# Side-chain requirements at a nanobody interface with a response regulator

The surface covered by the nanobody (VHH) comprised a helical face, an adjoining pair of strands and nearby loops. The target sequence came from a Terrabacteria group protein annotated as a response regulator with CheY-like receiver and winged-helix DNA-binding domains, and may represent only one domain.

Target sequence: MTKPMKYRDLVRLLKNAGFVFAREGKGDHEVWEHPELSRPVILTQTREISPAVTRIALKAIEQLSKNA

Starting nanobody: QVQLVESGGGSVQAGGSLRLSCAASGTTSIIDIVGWFRQAPGKEREGVAALVINNGRAYYADSVKGRFTVSLDNAKNTVYLQMNSLKPEDTALYYCAAVVPRGGGDDYPRETSYWGQGTQVTVSA

Predicted structure:
């Protein structure tokens, strides 16, 4: 079971993996894109990222290591 | 504040090469990532390449891998995109983005991106 993660910690992982903060989405959303992935990671602008969103983001990072 | 200026665009025949520049000025020491993006008419913007500044790792979209290379000249605060074996499908407005901390506390969202104005690349069949 994936625990929620702080925005700062998750963003640090995304940046280290090569994601770019590409734009703000509607409401409180941030769109993070990676050139090797077709689907972006979308975060809510909040101190803690929900377990569901955290899981999606971590799976995207894991996909990059499998593609290497 | 960070300002980005792209240059190096132009018109070339298919198979040709261009080198784009993304010159950064201002507080450039805080830039975490530089990304290259492109947008063709009638299409959504897409990421082309990304360079992680602190470790030098580069990533590329599948459509450009093997043809495009991103590099950094630290002395000039400039990131380059070398584009080889250009195809008509590469025709687009190319722009760079720099990801930086906006400031504030660790627990609140504080990332932002600065964008250049873009440079046009046109590849004729």
């Amino acid at each position: 079971m994936t625990k929620p993660m702080k925005y700062r910690d998750l963003v640090r992982l995304l940046k280290n993996a090569g994601f770019v903060f590409a734009r703000e989405g509607k409401g409180d959303h941030e769109v993070w894109e990676h050139p090797e992935l077709s689907r972006p990671v979308i975060l809510t602008q909040t101190r803690e990222i929900s377990p569901a969103v955290t899981r999606i983001a971590l799976k995207a990072i894991e996909q990059l290591s499998k593609n290497a | 504040q960070v300002q980005l200026v792209e240059s190096g665009g132009g018109s070339v025949q298919a198979g040709g090469s261009l080198r784009l520049s993304c010159a950064a000025s201002g507080t450039t020491s805080i830039i975490d990532i530089v990304g290259w993006f492109r947008q063709a008419p009638g299409k959504e913007r897409e990421g082309v390449a990304a360079l992680v500044i602190n470790n030098g790792r580069a990533y590329y979209a599948d459509s450009v891998k093997g043809r495009f290379t991103v590099s950094l000249d630290n002395a000039k605060n400039t990131v380059y995109l070398q584009m080889n074996s250009l195809k008509p499908e590469d025709t687009a407005l190319y722009y760079c983005a720099a990801v930086v901390p906006r400031g504030g506390g660790d627990d609140y969202p504080r990332e932002t991106s600065y964008w250049g104005q873009g440079t046009q690349v046109t590849v004729s069949a």

Numbering runs sequentially along each chain, not by an antibody scheme. All structures and outcomes were computed predictions, with nothing measured in a laboratory.

Initially, the binder's D32, I33 and E111 surrounded target K15, while its Y59 lay against target A17, G18, H34 and E36. Binder V99, S113 and framework residues covered the strands. Each round edited the nanobody and compared the result with the reference, the best design up to that point.

## The CDR3 and CDR2 contacts

Round 1 tested P109→S, and the call was a large fall in predicted binding. This CDR3 proline had rested against target Y7 and T46, whereas the variant could not be placed reliably. Exchanging a nonpolar ring for a hydroxyl may have disturbed local packing or loop shape.

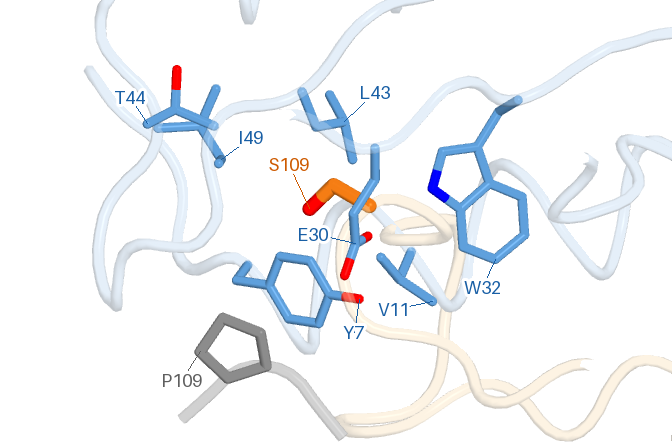
P109→S, laid onto the earlier pose near target Y7, V11 and W32, with the old side chain gray, the new one orange and target residues blue. Here and below, any dashes link polar atoms that lie close in one sampled model; the text counts only contacts that most of the models share.

Round 2 combined A50→L + Y59→K in CDR2; in short, binding was likely worse. The alanine had touched target P35, and the tyrosine had spanned target A17, G18, H34 and E36. No dependable binding mode emerged. Either crowding by leucine or loss of the aromatic ring could have been responsible.

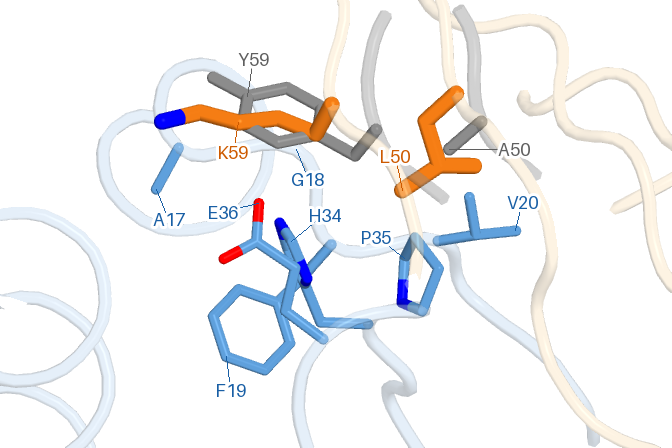
A50→L + Y59→K near target A17, G18, H34, P35 and E36.

After V52→D in round 3, the modelled interface was plausibly less stable. This CDR2 valine had only grazed target K15 and G18, and the variant's placement was uncertain. A carboxylate at this margin may have shed water without finding a compensating partner, despite the nearby lysine.

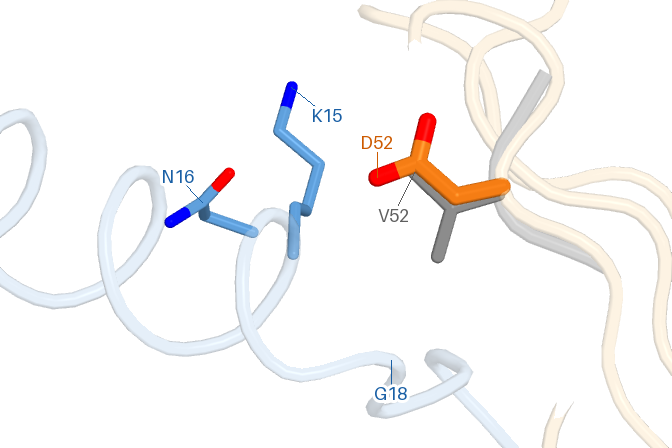
V52→D near target K15, N16 and G18.

## CDR1 and the interface margins

Round 4 introduced I33→V in CDR1. Predicted affinity improved greatly, and this design became the reference. Both residues lay against target K15, so the contacts did not explain the gain. Valine keeps isoleucine's branched, nonpolar character with one carbon fewer, and may have fitted more comfortably beside the lysine's aliphatic stem.

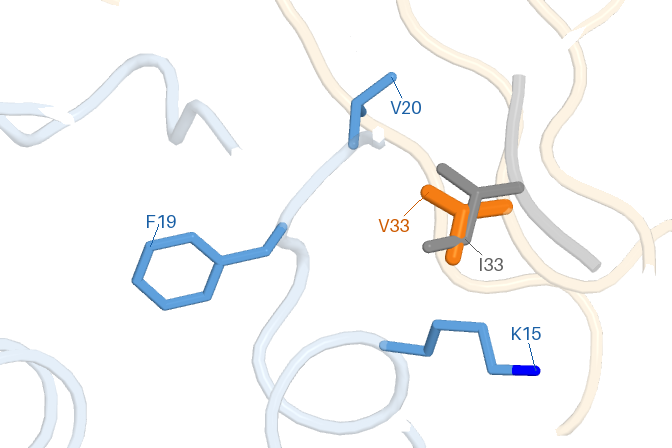
I33→V beside target K15, F19 and V20.

For R110→Q in round 5, the computed call was sharply weaker binding. The CDR3 arginine had made only glancing contact with target Y7 and Q45, yet the variant had no convincing placement. Its length or charge may have mattered more than those contacts suggested.

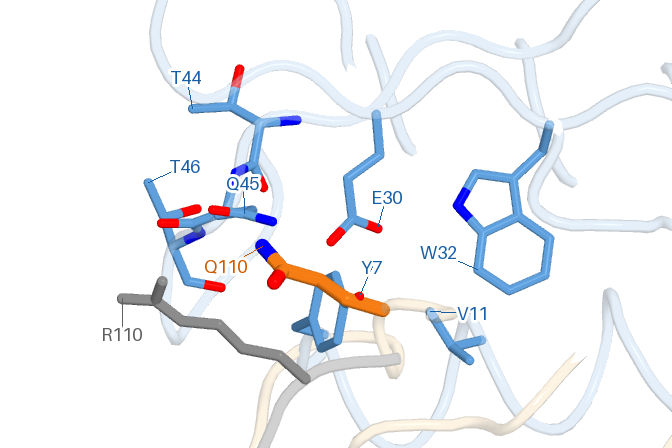
R110→Q, laid onto the earlier pose near target Y7, Q45 and T46.

Round 6 paired Y59→M + T112→I, and the short version was likely much worse binding. Flexible methionine replaced the ring covering the target's G18 and H34 loops, while isoleucine replaced a CDR3 threonine that skimmed target F21. The complex was not reliably modelled, and the two effects could not be separated.

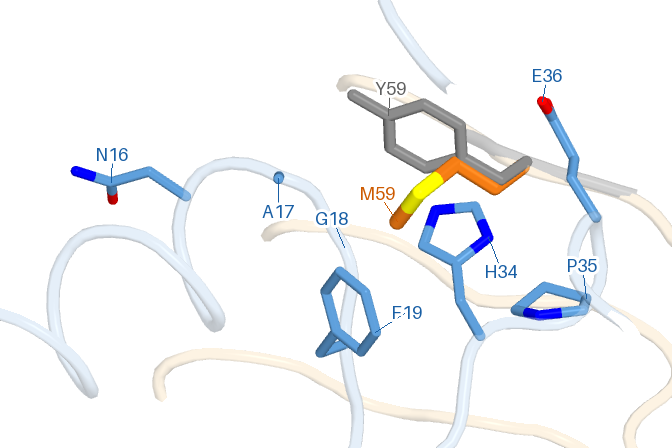
Y59→M, laid onto the earlier pose near target A17, G18, H34 and E36.

With N55→G in round 7, the predicted interface was about as stable as before, and the reference was retained. The CDR2 asparagine had brushed target N16, while glycine made no consistent contact. The amide apparently contributed little.

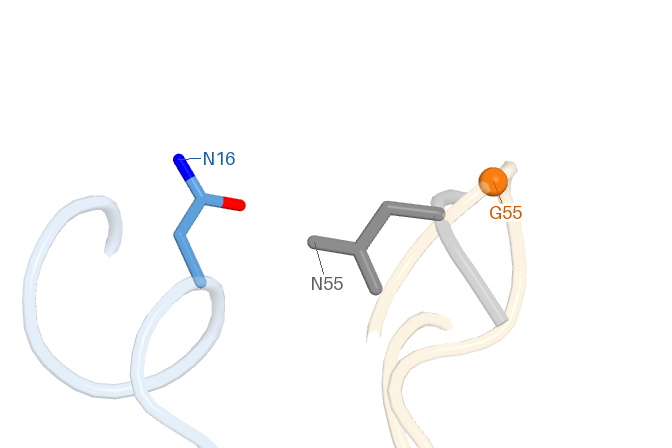
N55→G near target N16.

## The F21 strand and the charged contacts

Round 8 tested S113→Y in CDR3, and predicted affinity declined steeply. Serine had touched target F21 and hydrogen-bonded to its backbone. Tyrosine contacted F21 and reached target R23, but lost that bond. The added surface apparently could not replace a small hydroxyl group held close to the strand.

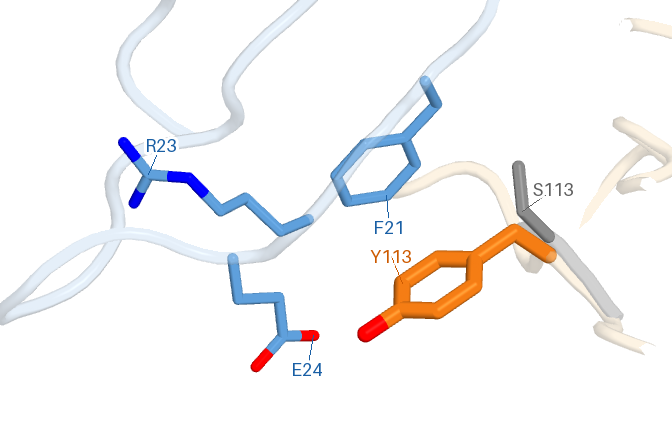
S113→Y beside target F21, R23 and E24.

The call for V33→E + S113→T in round 9 was lower predicted binding. Threonine preserved the bond to the target's F21 backbone but lost serine's packing there. Glutamate touched target K15 and V20 without forming a salt bridge. Elsewhere, binder V52 gained contact with K15 as binder V99 lost it, and binder R45 was no longer close to the like-charged target R23. Charge in a nonpolar site was a possible cost, although neither edit was isolated.

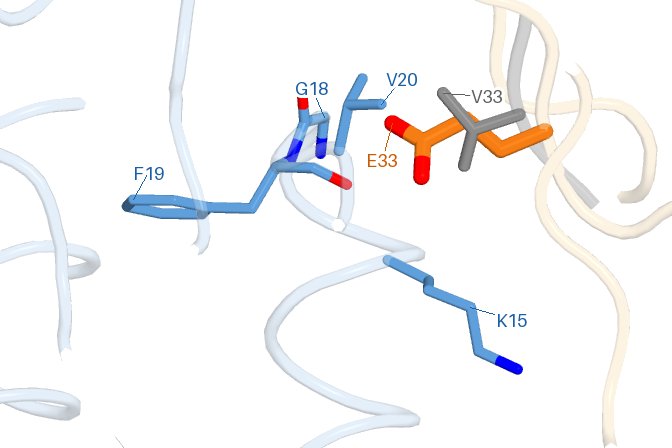
V33→E near target K15, G18, F19 and V20.

Round 10 made D106→N, which likely left binding unchanged and was not carried forward. The CDR3 aspartate had only fleetingly met target R8, and asparagine had no persistent partner. The negative charge therefore seemed dispensable.

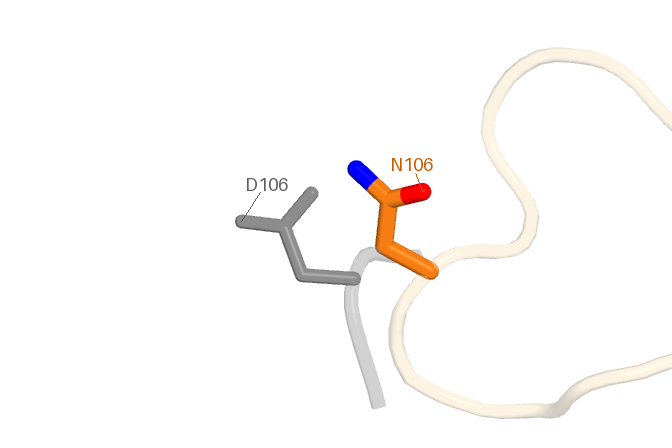
D106→N, with no target residue close enough to be drawn.

After D32→M + S113→A in round 11, the modelled interface was plausibly far less stable. The edits removed the CDR1 carboxylate paired with target K15 and the hydroxyl facing the target's F21 backbone. The variant's position could not be established, consistent with the loss of polar anchors, though their individual weights remained unknown.

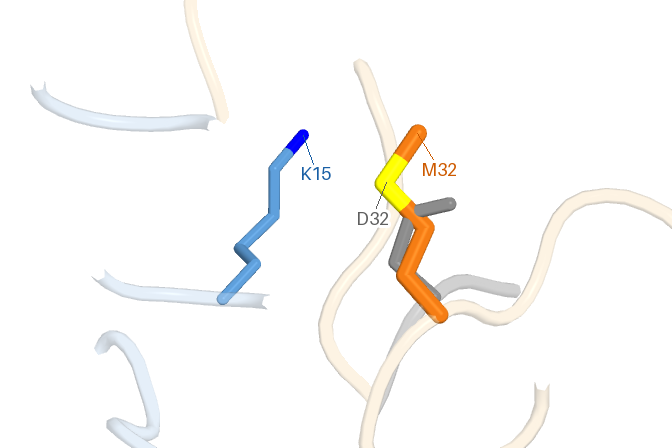
D32→M beside target K15.

Round 12 examined T112→V alone, and predicted affinity fell far below the reference. Threonine had scarcely contacted target F21, yet the similarly shaped valine gave no trustworthy complex. Target contacts did not account for this; the hydroxyl may have helped to organize CDR3 itself.

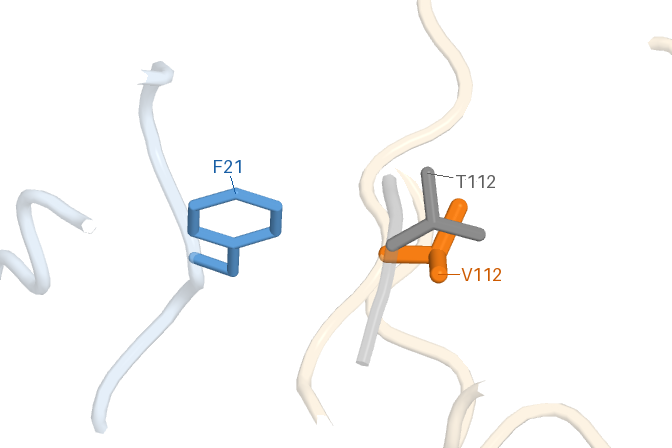
T112→V, laid onto the earlier pose near target F21.

## The target loops and helical face

For Y59→Q in round 13, the call was a large drop in expected binding. Glutamine retained contact with target H34 but gave up A17, G18 and E36. This single edit suggested that the broad ring bridged the target's loops in a way that a narrow, flexible side chain could not.

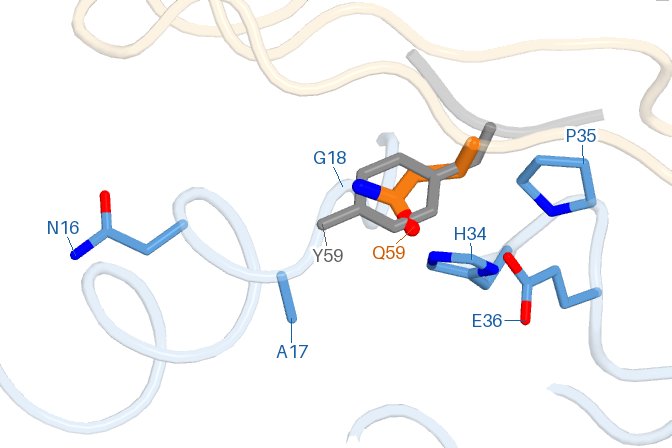
Y59→Q near target A17, G18, H34 and E36.

Round 14 combined N54→S + S113→A; in brief, binding was likely worse. At CDR2 position 54, both residues merely skirted target N16. Alanine at 113 still touched target F21 but could not make the side-chain hydrogen bond, the more probable cause of the decline, although the pairing left this unproven.

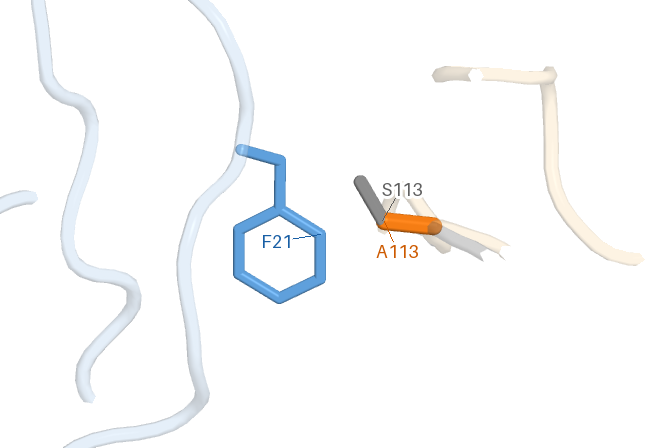
S113→A beside target F21.

With D107→G + R110→Y in round 15, the predicted interface was much less stable. The CDR3 aspartate had formed a salt bridge with target R47, and the arginine had lain at the edge of target Y7 and Q45. No credible arrangement was found. Losing the bridge may have contributed, but replacing R110 alone had already been costly.

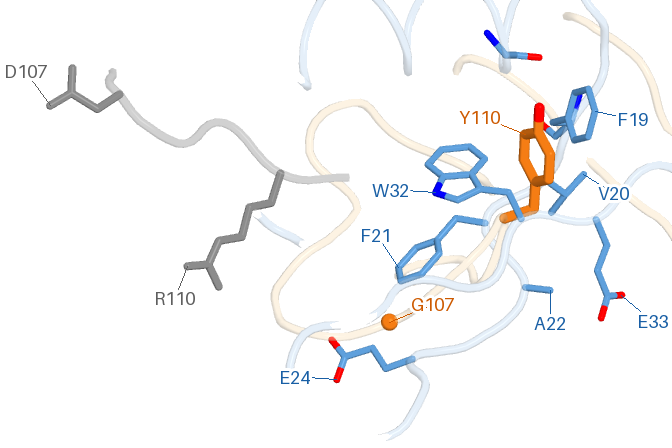
D107→G + R110→Y, laid onto the earlier pose, with target F19, V20, F21 and W32 among the residues drawn.

Round 16 tested P109→F, and computed affinity declined markedly. In this reference the proline only lightly touched target Y7, and the variant did not settle into a reliable position. The bulky ring may have been difficult to accommodate in this part of CDR3.

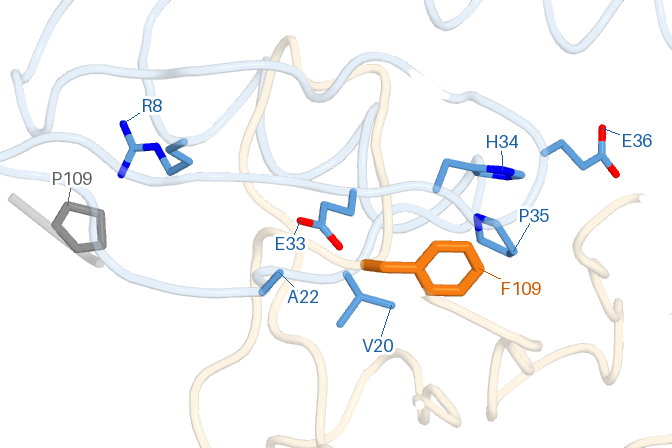
P109→F, laid onto the earlier pose, with target R8, V20, A22 and E33 among the residues drawn.

The call for V33→D in round 17 was strongly reduced predicted binding. Valine had lain against target K15, whereas aspartate left the binding mode unresolved. Together with the glutamate variant, this suggested that the position suited nonpolar contact with the lysine's stem better than an additional negative charge.

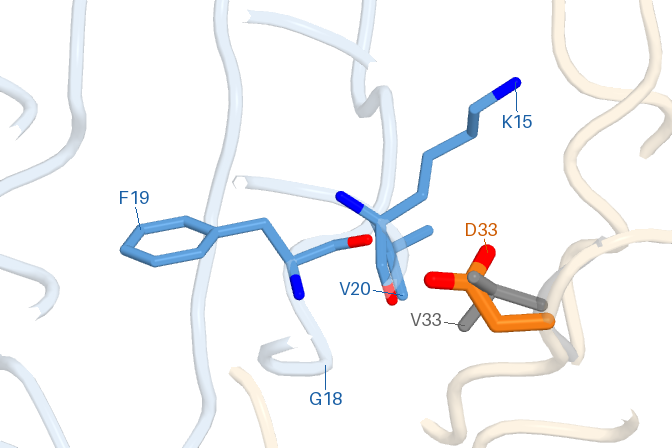
V33→D near target K15, F19 and V20.

Round 18 paired Y59→F + E111→K, and the short version was likely far worse binding. Phenylalanine kept the tyrosine's contacts. The CDR3 glutamate had touched target V11 and W32, formed a salt bridge with K15 and hydrogen-bonded through its backbone to Y7; lysine held none of these steadily. A positive charge near target K15 was thus the likelier liability, though it was not tested alone.

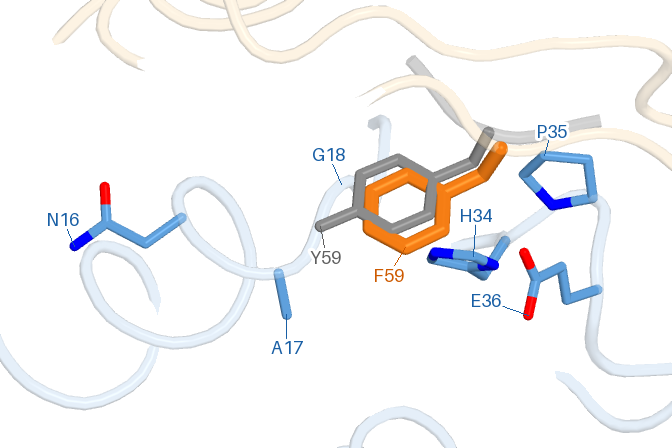
Y59→F near target A17, G18, H34 and E36.

After P109→G + E111→Y in round 19, the modelled interface was plausibly more stable, and this design became the reference. Glycine lightly touched target R8 and V11 as well as Y7. Tyrosine lost the salt bridge and backbone bond but lay against target V11, K15 and W32. Binder R110 gained firmer contact with Y7, while binder V99 lost K15. Aromatic packing, perhaps eased by a more flexible loop, could have outweighed the losses, but neither edit could be credited separately.

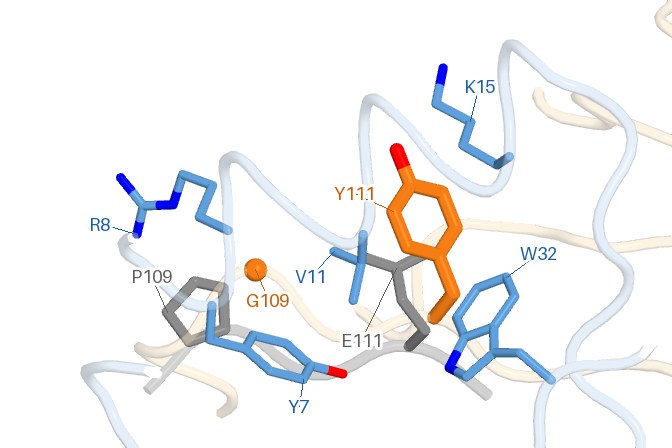
P109→G + E111→Y near target Y7, R8, V11, K15 and W32.

## The interface as a whole

The best design carried I33→V + P109→G + E111→Y. It was predicted to bind far better than the starting nanobody, with moderate confidence in the modelled interface.

Final nanobody: QVQLVESGGGSVQAGGSLRLSCAASGTTSIIDVVGWFRQAPGKEREGVAALVINNGRAYYADSVKGRFTVSLDNAKNTVYLQMNSLKPEDTALYYCAAVVPRGGGDDYGRYTSYWGQGTQVTVSA

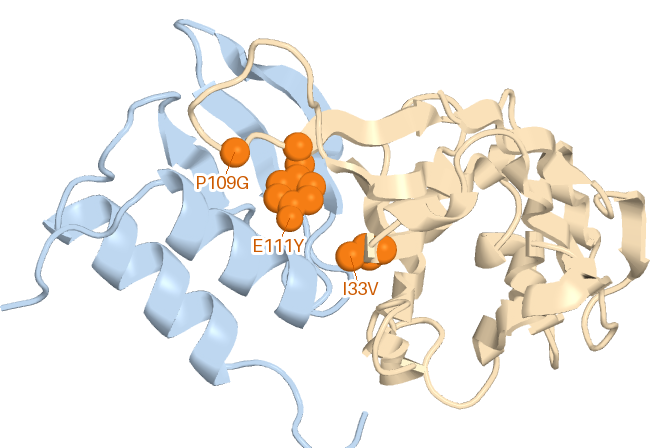
The final complex, with the target pale blue, the binder pale orange and side chains differing from the start as orange spheres.

Around target K15, the predictions favored a compact nonpolar valine at binder position 33, with D32 supplying the salt bridge. Tyrosine at 111, in combination with glycine at 109, suited the target's V11, K15 and W32 patch. Elsewhere, the models favored an aromatic ring at binder 59 across the target's G18 and H34 loops, a small hydroxyl at 113 facing the F21 backbone, and retention of R110 and T112. Binder D107 paired with target R47, while binder F37, V99 and W115 covered the strands, although none was tested individually. N55 and D106 appeared tolerant of the edits tried.

The predictions argued against acidic residues at binder 33 or 52, flexible replacements for Y59, serine or phenylalanine at 109, bulk or loss of the hydroxyl at 113 and, less certainly, lysine at 111. They also favored caution at lightly contacting CDR3 positions, where even a conservative edit could carry a large predicted cost.